# Stepwise mutation of a nanobody against a UPF0225 protein

The target was the UPF0225 protein GCM10010249_42080 from Actinomycetes, and the binder was a 123-residue nanobody. Nothing was measured in a lab: every structure and every outcome was computed by a predictive model.

Target: MAGTRLETAAGHNGPMSRRKPRPKPAPAAPAVRPEGPCPCGLPAPYAECCGRFHAGDAKAPTAERLMRSRYSAFVTRDEPYLLRTWSPATRPHAVDFDPDTRWEGLEVLDTTDGTLFHTTGTVTFTARYTHRGEPGALRERSRFEKADGGWLYVDGTFD

Starting design: QVQLVETGGGLVQPGGSLRLSCTASGFTFSLRFMYWVRQAPGKGLEWLSEIRSSDLATSYADSVKGRFTISRDNAKNTLYLQMNSLQPDDTAVYFCAKNFPFGPPYNLQYVYWGQGTQVTVSS

Predicted complex (target, then binder):
Amino acid sequence: MAGTRLETAAGHNGPMSRRKPRPKPAPAAPAVRPEGPCPCGLPAPYAECCGRFHAGDAKAPTAERLMRSRYSAFVTRDEPYLLRTWSPATRPHAVDFDPDTRWEGLEVLDTTDGTLFHTTGTVTFTARYTHRGEPGALRERSRFEKADGGWLYVDGTFD
Amino acid sequence: QVQLVETGGGLVQPGGSLRLSCTASGFTFSLRFMYWVRQAPGKGLEWLSEIRSSDLATSYADSVKGRFTISRDNAKNTLYLQMNSLQPDDTAVYFCAKNFPFGPPYNLQYVYWGQGTQVTVSS
Repeated sequence: MAGTRLETAAGHNGPMSRRKPRPKPAPAAPAVRPEGPCPCGLPAPYAECCGRFHAGDAKAPTAERLMRSRYSAFVTRDEPYLLRTWSPATRPHAVDFDPDTRWEGLEVLDTTDGTLFHTTGTVTFTARYTHRGEPGALRERSRFEKADGGWLYVDGTFD
Repeated sequence: QVQLVETGGGLVQPGGSLRLSCTASGFTFSLRFMYWVRQAPGKGLEWLSEIRSSDLATSYADSVKGRFTISRDNAKNTLYLQMNSLQPDDTAVYFCAKNFPFGPPYNLQYVYWGQGTQVTVSS
């Protein structure tokens, strides 16, 4: 019958395998126009918003800005950005982009810490999507840590 | 929508082998990473193995490396776990899992899995 949802277990045995087959090409990323709206929902063009961080022209200055930039990177399927902004302690070997999912919007609900004076922070948000035509929403409370002058995603919990 | 059905469990002697199957529906199986996890009696969930979609790269937890092999048949929407050299510590309910869009399974929430299949290793 129907599958069962469960919460993600914290902590895993060991890292991913150190040896991998030759990689195949990743699926083409959806286009986001530089002058168009930033997917993250802030009222700025992509190039002047999350695109600055994706291009490497700046680092996200807060945990919230990092979280928004990572959402935009899921929209554009920017694997290198997602991996380099992931804590090494929790970083996957590759990102599993779902081609059946279209991201429809992001709403930040709450933050704790995560600013200039902090080294840790959290962001709670809802990301709306459609999956094979069916609407859905994901609510996550994401943890972030600051290391080497930049914010990194650590992990999260879902409702 | 998403459905996963695990089969192939059973009772086996130490040193024996089993092959588990997981039939999937409700998503584009061939384009998603797939995973095996298990839960032993009185223990938490343990990640075992991952197989990627595009390059079919595999990875394994140290506890099963060299003994277990993950594979997939995309034409049949089926995931497999070949388990060799089984030991009593491998006794558990085994689940296959599909990841939700925001990343790999060891940081996941909203993971879909089936009812599981019992593997019992005893003399």

Residues are numbered sequentially along each chain, not by an antibody scheme, and all mutations were in the binder.

The starting design, the first lead, engaged the target through CDR1 and CDR3. In CDR1, T28 hydrogen-bonded to target D100, L31 rested on target P99, R32 formed salt bridges with target D96 and D98, and F33 lay along target A94 to D96. In CDR3, F102 sat among target F74, W103, F125, A127 and L138, while P104 met target W86 and Y110 met target F158.

Step 1. Predicted affinity after F33N was reduced. The CDR1 phenylalanine had covered target A94, V95 and D96, with a backbone hydrogen bond to D96. The variant could not be placed reliably, suggesting that a small polar amide was a poor substitute for the ring. F33 stayed.

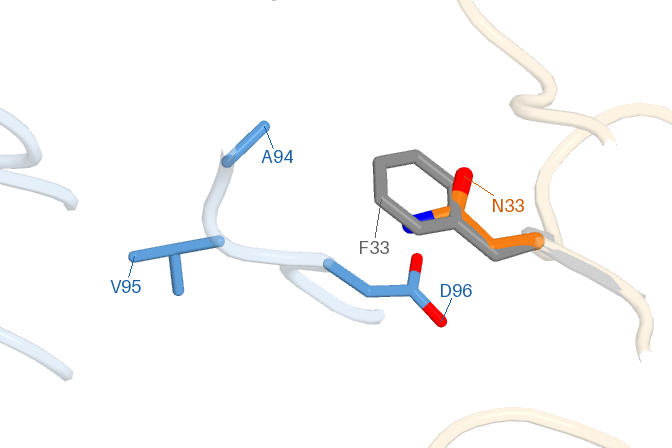
F33N laid onto the earlier pose near target A94, V95 and D96, with the old side chain gray, the new one orange and target residues blue. The close-ups each come from a single predicted structure, whose polar contacts are dashed; some don't hold up in repeat predictions, and the text doesn't count them.

Step 2. Under V111L, modelled affinity moved upward. Neither side chain at this CDR3 position made lasting contact with the target, but the pose shifted and neighboring binder Y110 gained a hydrogen bond to target E140. The benefit was probably indirect, arising from how the loop sat. This variant became the current lead.

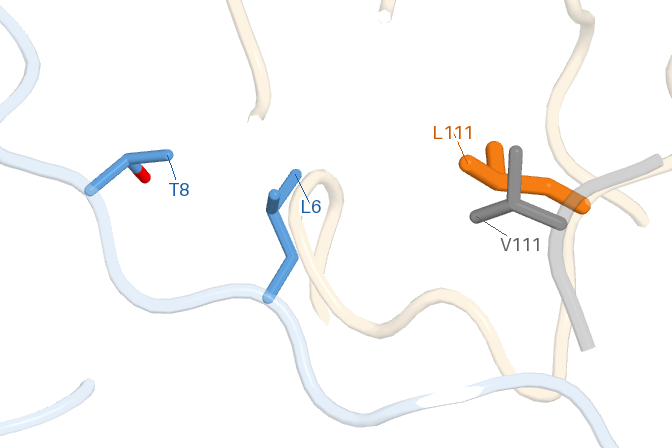
V111L with target L6 and T8.

Step 3. The model estimated that T28I greatly diminished binding. In the current lead, this CDR1 threonine hydrogen-bonded to target D100 and R132. Isoleucine lay against D100 in an altered pose and kept the backbone hydrogen bond, but lost those of the side chain. These charged neighbors appeared to favor a hydroxyl, and T28 was retained.

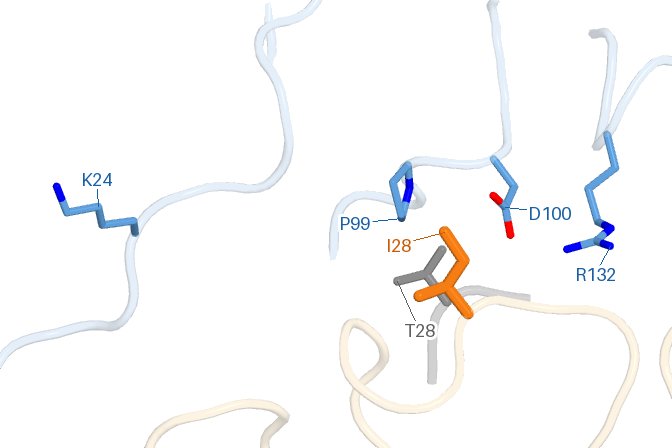
T28I with target K24, P99, D100 and R132.

Step 4. Once F33N was introduced again, now alongside L111, the predicted interaction weakened sharply. As before, removing the ring from target A94, V95 and D96 left no dependable pose. L111 evidently did not compensate, and the mutation was dropped.

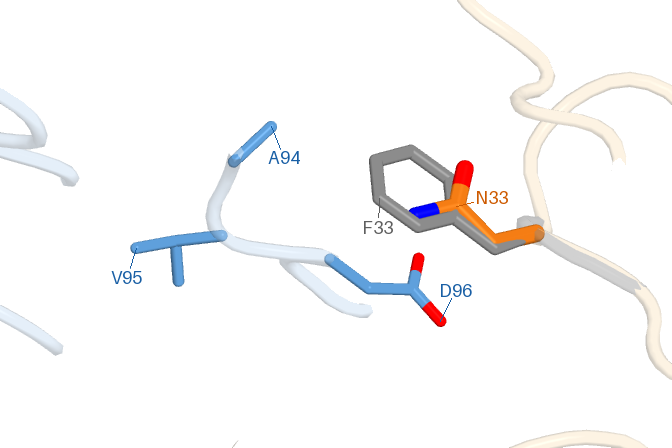
F33N laid onto the earlier pose beside target A94, V95 and D96.

Step 5. The computed effect of F102W on binding was favorable. In CDR3, phenylalanine had touched target Y71, F74, W103, F125, A127 and L138. With the binder repositioned, tryptophan contacted only F74 and W103. A broader ring may suit this aromatic patch, although the contacts alone did not explain the gain. W102 joined L111 in the current lead.

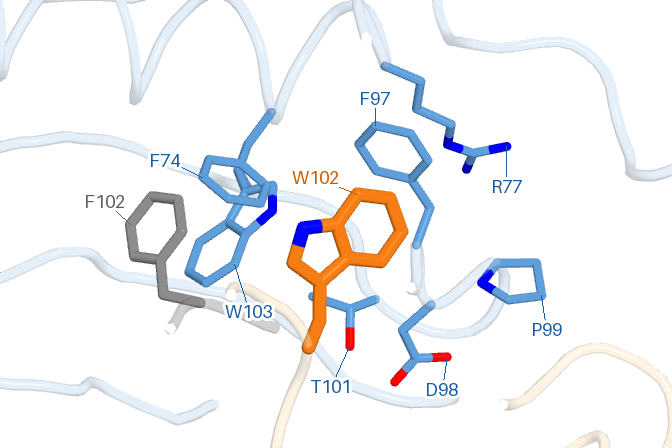
F102W, with the old binder laid onto the new pose, near target F74, F97 and W103.

Step 6. Judged against the current lead, the P105L variant's predicted hold was looser. The CDR3 proline had rested on target P92, whereas leucine met target W86 as the pose changed. Proline restricts the backbone and may have helped to shape the loop. It was kept.

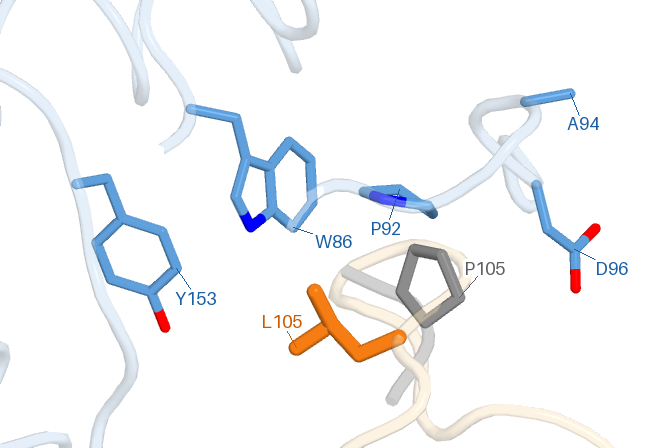
P105L with target W86, P92 and Y153.

Step 7. Expected affinity after Q109E was greatly reduced. This CDR3 glutamine had lain against target T157 and F158 and hydrogen-bonded to the F158 backbone. In a shifted pose, glutamate only grazed those residues. Because the two side chains are so similar in shape, the negative charge was the likely problem. Q109 stayed.

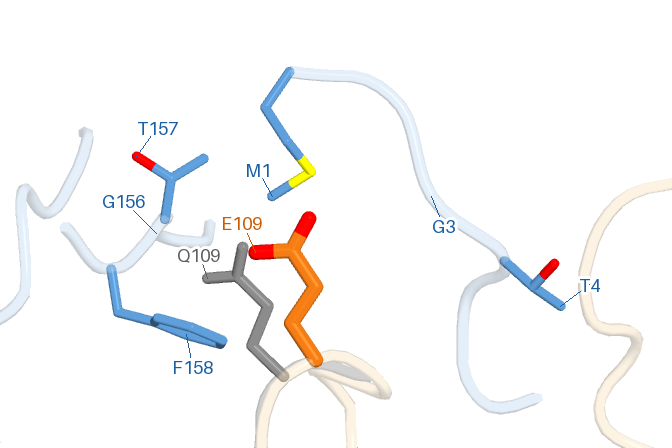
Q109E with target G156, T157 and F158.

Step 8. Under L111M, computed affinity hardly moved. Like leucine, methionine had no consistent partner on the target, so either of these longer hydrophobic side chains seemed able to support CDR3. The current lead kept L111.

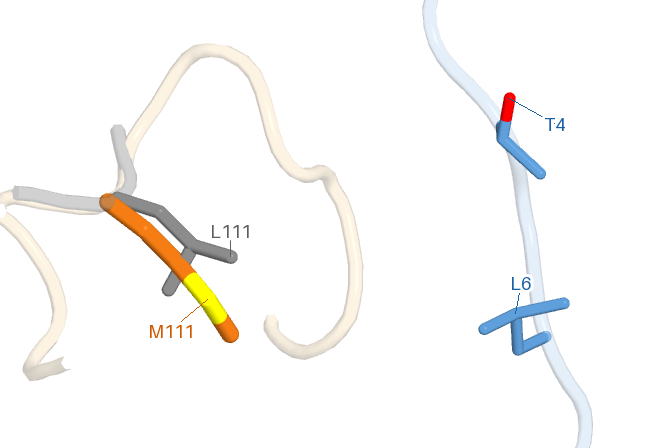
L111M with target T4 and L6.

Step 9. R52K was predicted to diminish binding severely. The CDR2 arginine had leaned on target A94, and with lysine the binder's placement became uncertain. Positive charge was preserved, so arginine's reach or its flat guanidinium group may have mattered, though that modest contact did not account for so large a loss. R52 was retained.

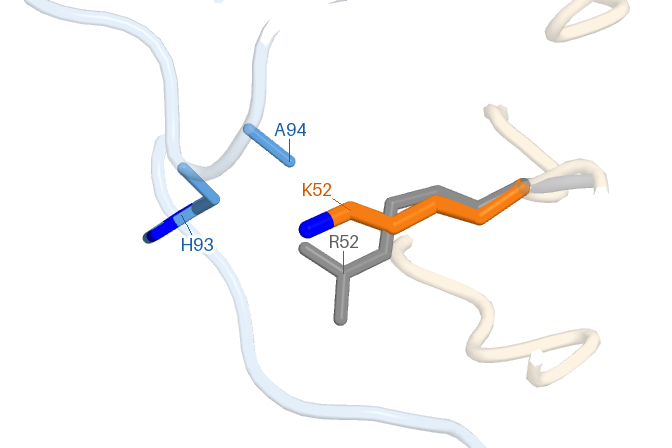
R52K laid onto the earlier pose beside target H93 and A94.

Step 10. Once N99K was introduced, the modelled interaction strengthened. Both residues at this CDR3 position merely brushed target D96. The pose adjusted, however, bringing binder P104 against target D155 and giving binder N107 a hydrogen bond to the same aspartate. These contacts may have helped, as may a positive charge near the target's acidic loop. K99 was carried forward with W102 and L111.

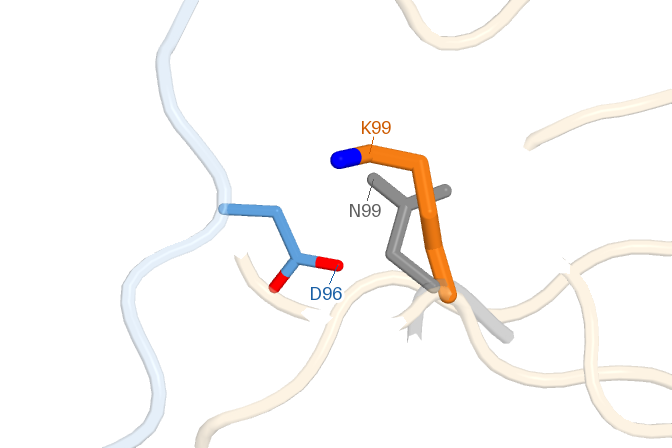
N99K with target D96.

Step 11. The predicted effect of F27Q was highly detrimental. This CDR1 phenylalanine had made only glancing contact with target D100, H131 and R132, yet the variant had no trustworthy pose. The contacts explained little, and the ring may instead have braced CDR1 itself. F27 stayed.

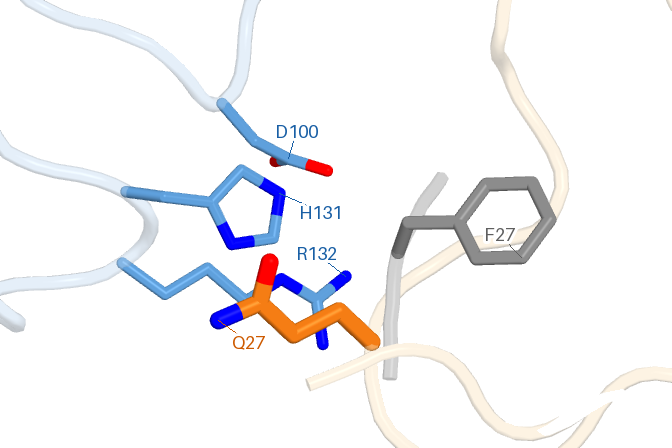
F27Q laid onto the earlier pose near target D100, H131 and R132.

Step 12. Compared with the current lead, the P101H variant's modelled hold was far looser. Proline had sat against target D98, while histidine met target L138 and F158. As the binder moved, its F100 left target W103, Y129 and L138 for F158, and its Y110 gained hydrogen bonds to target Y153 and the G156 backbone. Displacing this part of CDR3 probably cost more than the new bonds returned. P101 was kept.

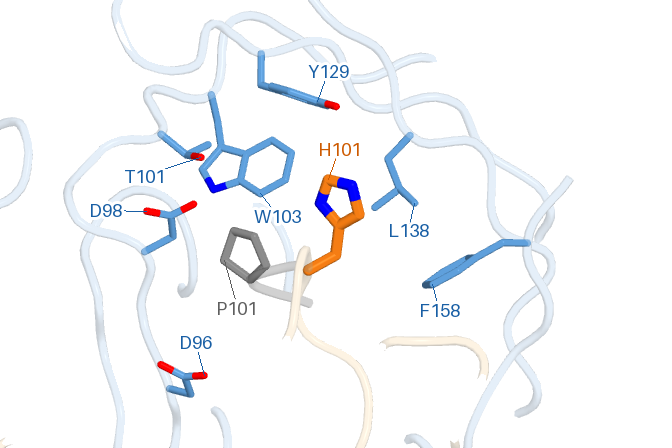
P101H with target D98, W103, Y129, L138 and F158.

Step 13. Predicted affinity after R32N fell steeply. The CDR1 arginine had formed salt bridges with target D96 and D98 and a hydrogen bond to the target F97 backbone. Short, neutral asparagine scarcely reached that loop. In the new pose, binder Y35 and K98 engaged D96 and D98 respectively, while binder L31 lost target A26 and binder N107 lost its bond to target D155. The substitute contacts apparently could not replace the arginine, which stayed.

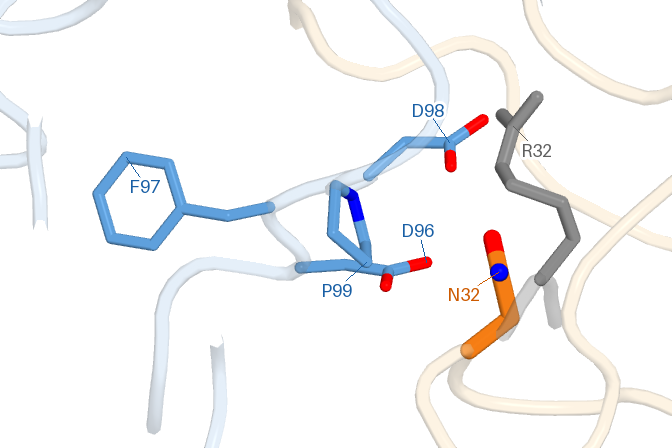
R32N with target D96, F97, D98 and P99.

Step 14. Under Q109M, expected affinity stayed about level. Glutamine's hydrogen bonds to the backbone of target G156 and F158 disappeared, but methionine lay along G156, T157 and F158, and binder Y110 bonded to target Y153 in the adjusted pose. Together with Q109E, this suggested that a neutral side chain fitting the strand mattered more than those particular bonds. The current lead kept Q109.

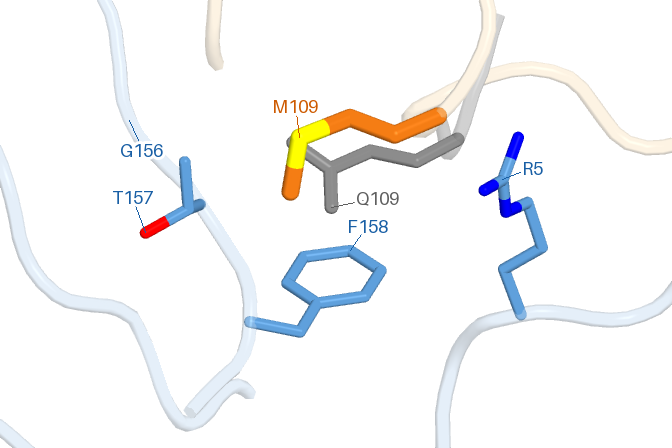
Q109M with target R5, G156, T157 and F158.

Step 15. The model estimated that Y112R left binding essentially unchanged. Tyrosine at the end of CDR3 had no stable target contact, whereas arginine reached target T4 and L6. With a change of pose, binder Q3, L4 and L111 also met the target's N-terminal segment. That segment may be too flexible to offer much grip, and the mutation was not adopted.

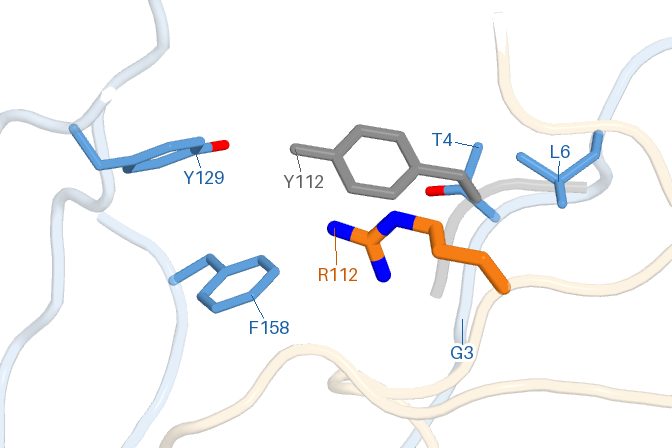
Y112R with target T4, L6, Y129 and F158.

Step 16. Once W102Y was introduced, the computed interaction weakened. In the current lead, tryptophan nestled among target Y71, F74, W103, F125 and L138 and hydrogen-bonded to target E140. Tyrosine kept most of that packing but lost Y71 and the hydrogen bond. The binder also shifted: its Y110 gained target T157, but its F100, P104 and N107 lost interactions with target W103, W86 and D155 respectively. The larger indole seemed to seat CDR3 better, and W102 stayed.

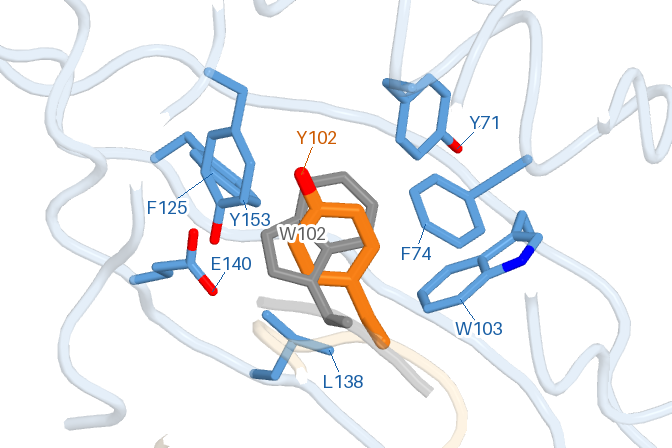
W102Y with target Y71, F74, W103, F125, L138 and E140.

Step 17. Judged against the current lead, the S54L variant's predicted hold was neither clearly firmer nor looser. The CDR2 serine had lacked a regular target partner. In a shifted pose, leucine met target K24 and A26 and binder D55 reached target P23, but binder L31 lost A26. The gains and the loss may have cancelled, and S54 was kept.

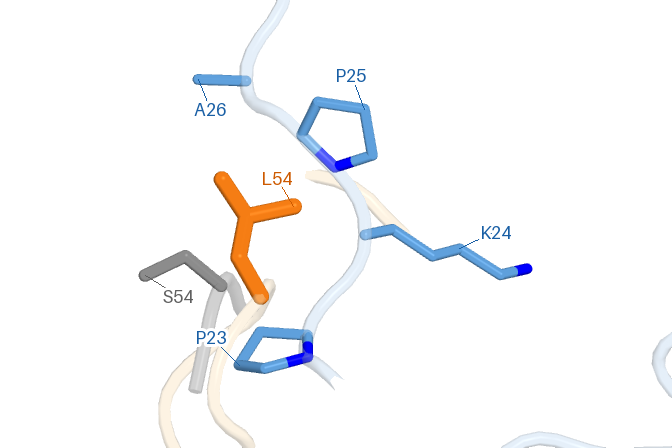
S54L with target P23, K24, P25 and A26.

The best design overall carried N99K, F102W and V111L. It was predicted to bind far better than the start, and its interface was modelled with confidence.

Final design: QVQLVETGGGLVQPGGSLRLSCTASGFTFSLRFMYWVRQAPGKGLEWLSEIRSSDLATSYADSVKGRFTISRDNAKNTLYLQMNSLQPDDTAVYFCAKKFPWGPPYNLQYLYWGQGTQVTVSS

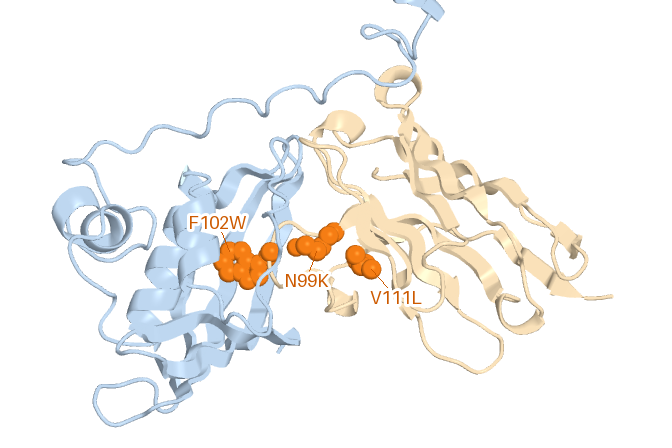
The final complex, with the target pale blue, the binder pale orange and the side chains changed by N99K, F102W and V111L as orange spheres.

Along the target's acidic loop from A94 to D100, the predictions favored a binder with a hydroxyl at 28, arginines at 32 and 52, and an aromatic ring at 33. At the target's aromatic patch, they favored tryptophan at binder position 102, supported by F100 and prolines at 101 and 105. The target strand from G156 to F158 suited a neutral glutamine or methionine at binder position 109. Phenylalanine at 27, lysine at 99 and leucine or methionine at 111 were also preferred in the binder, despite little direct contact.

The predictions argued against replacing the CDR1 aromatics with amides, shortening either arginine, exchanging those prolines or placing a negative charge at 109. Added contacts with the target's N-terminal region brought no clear predicted benefit.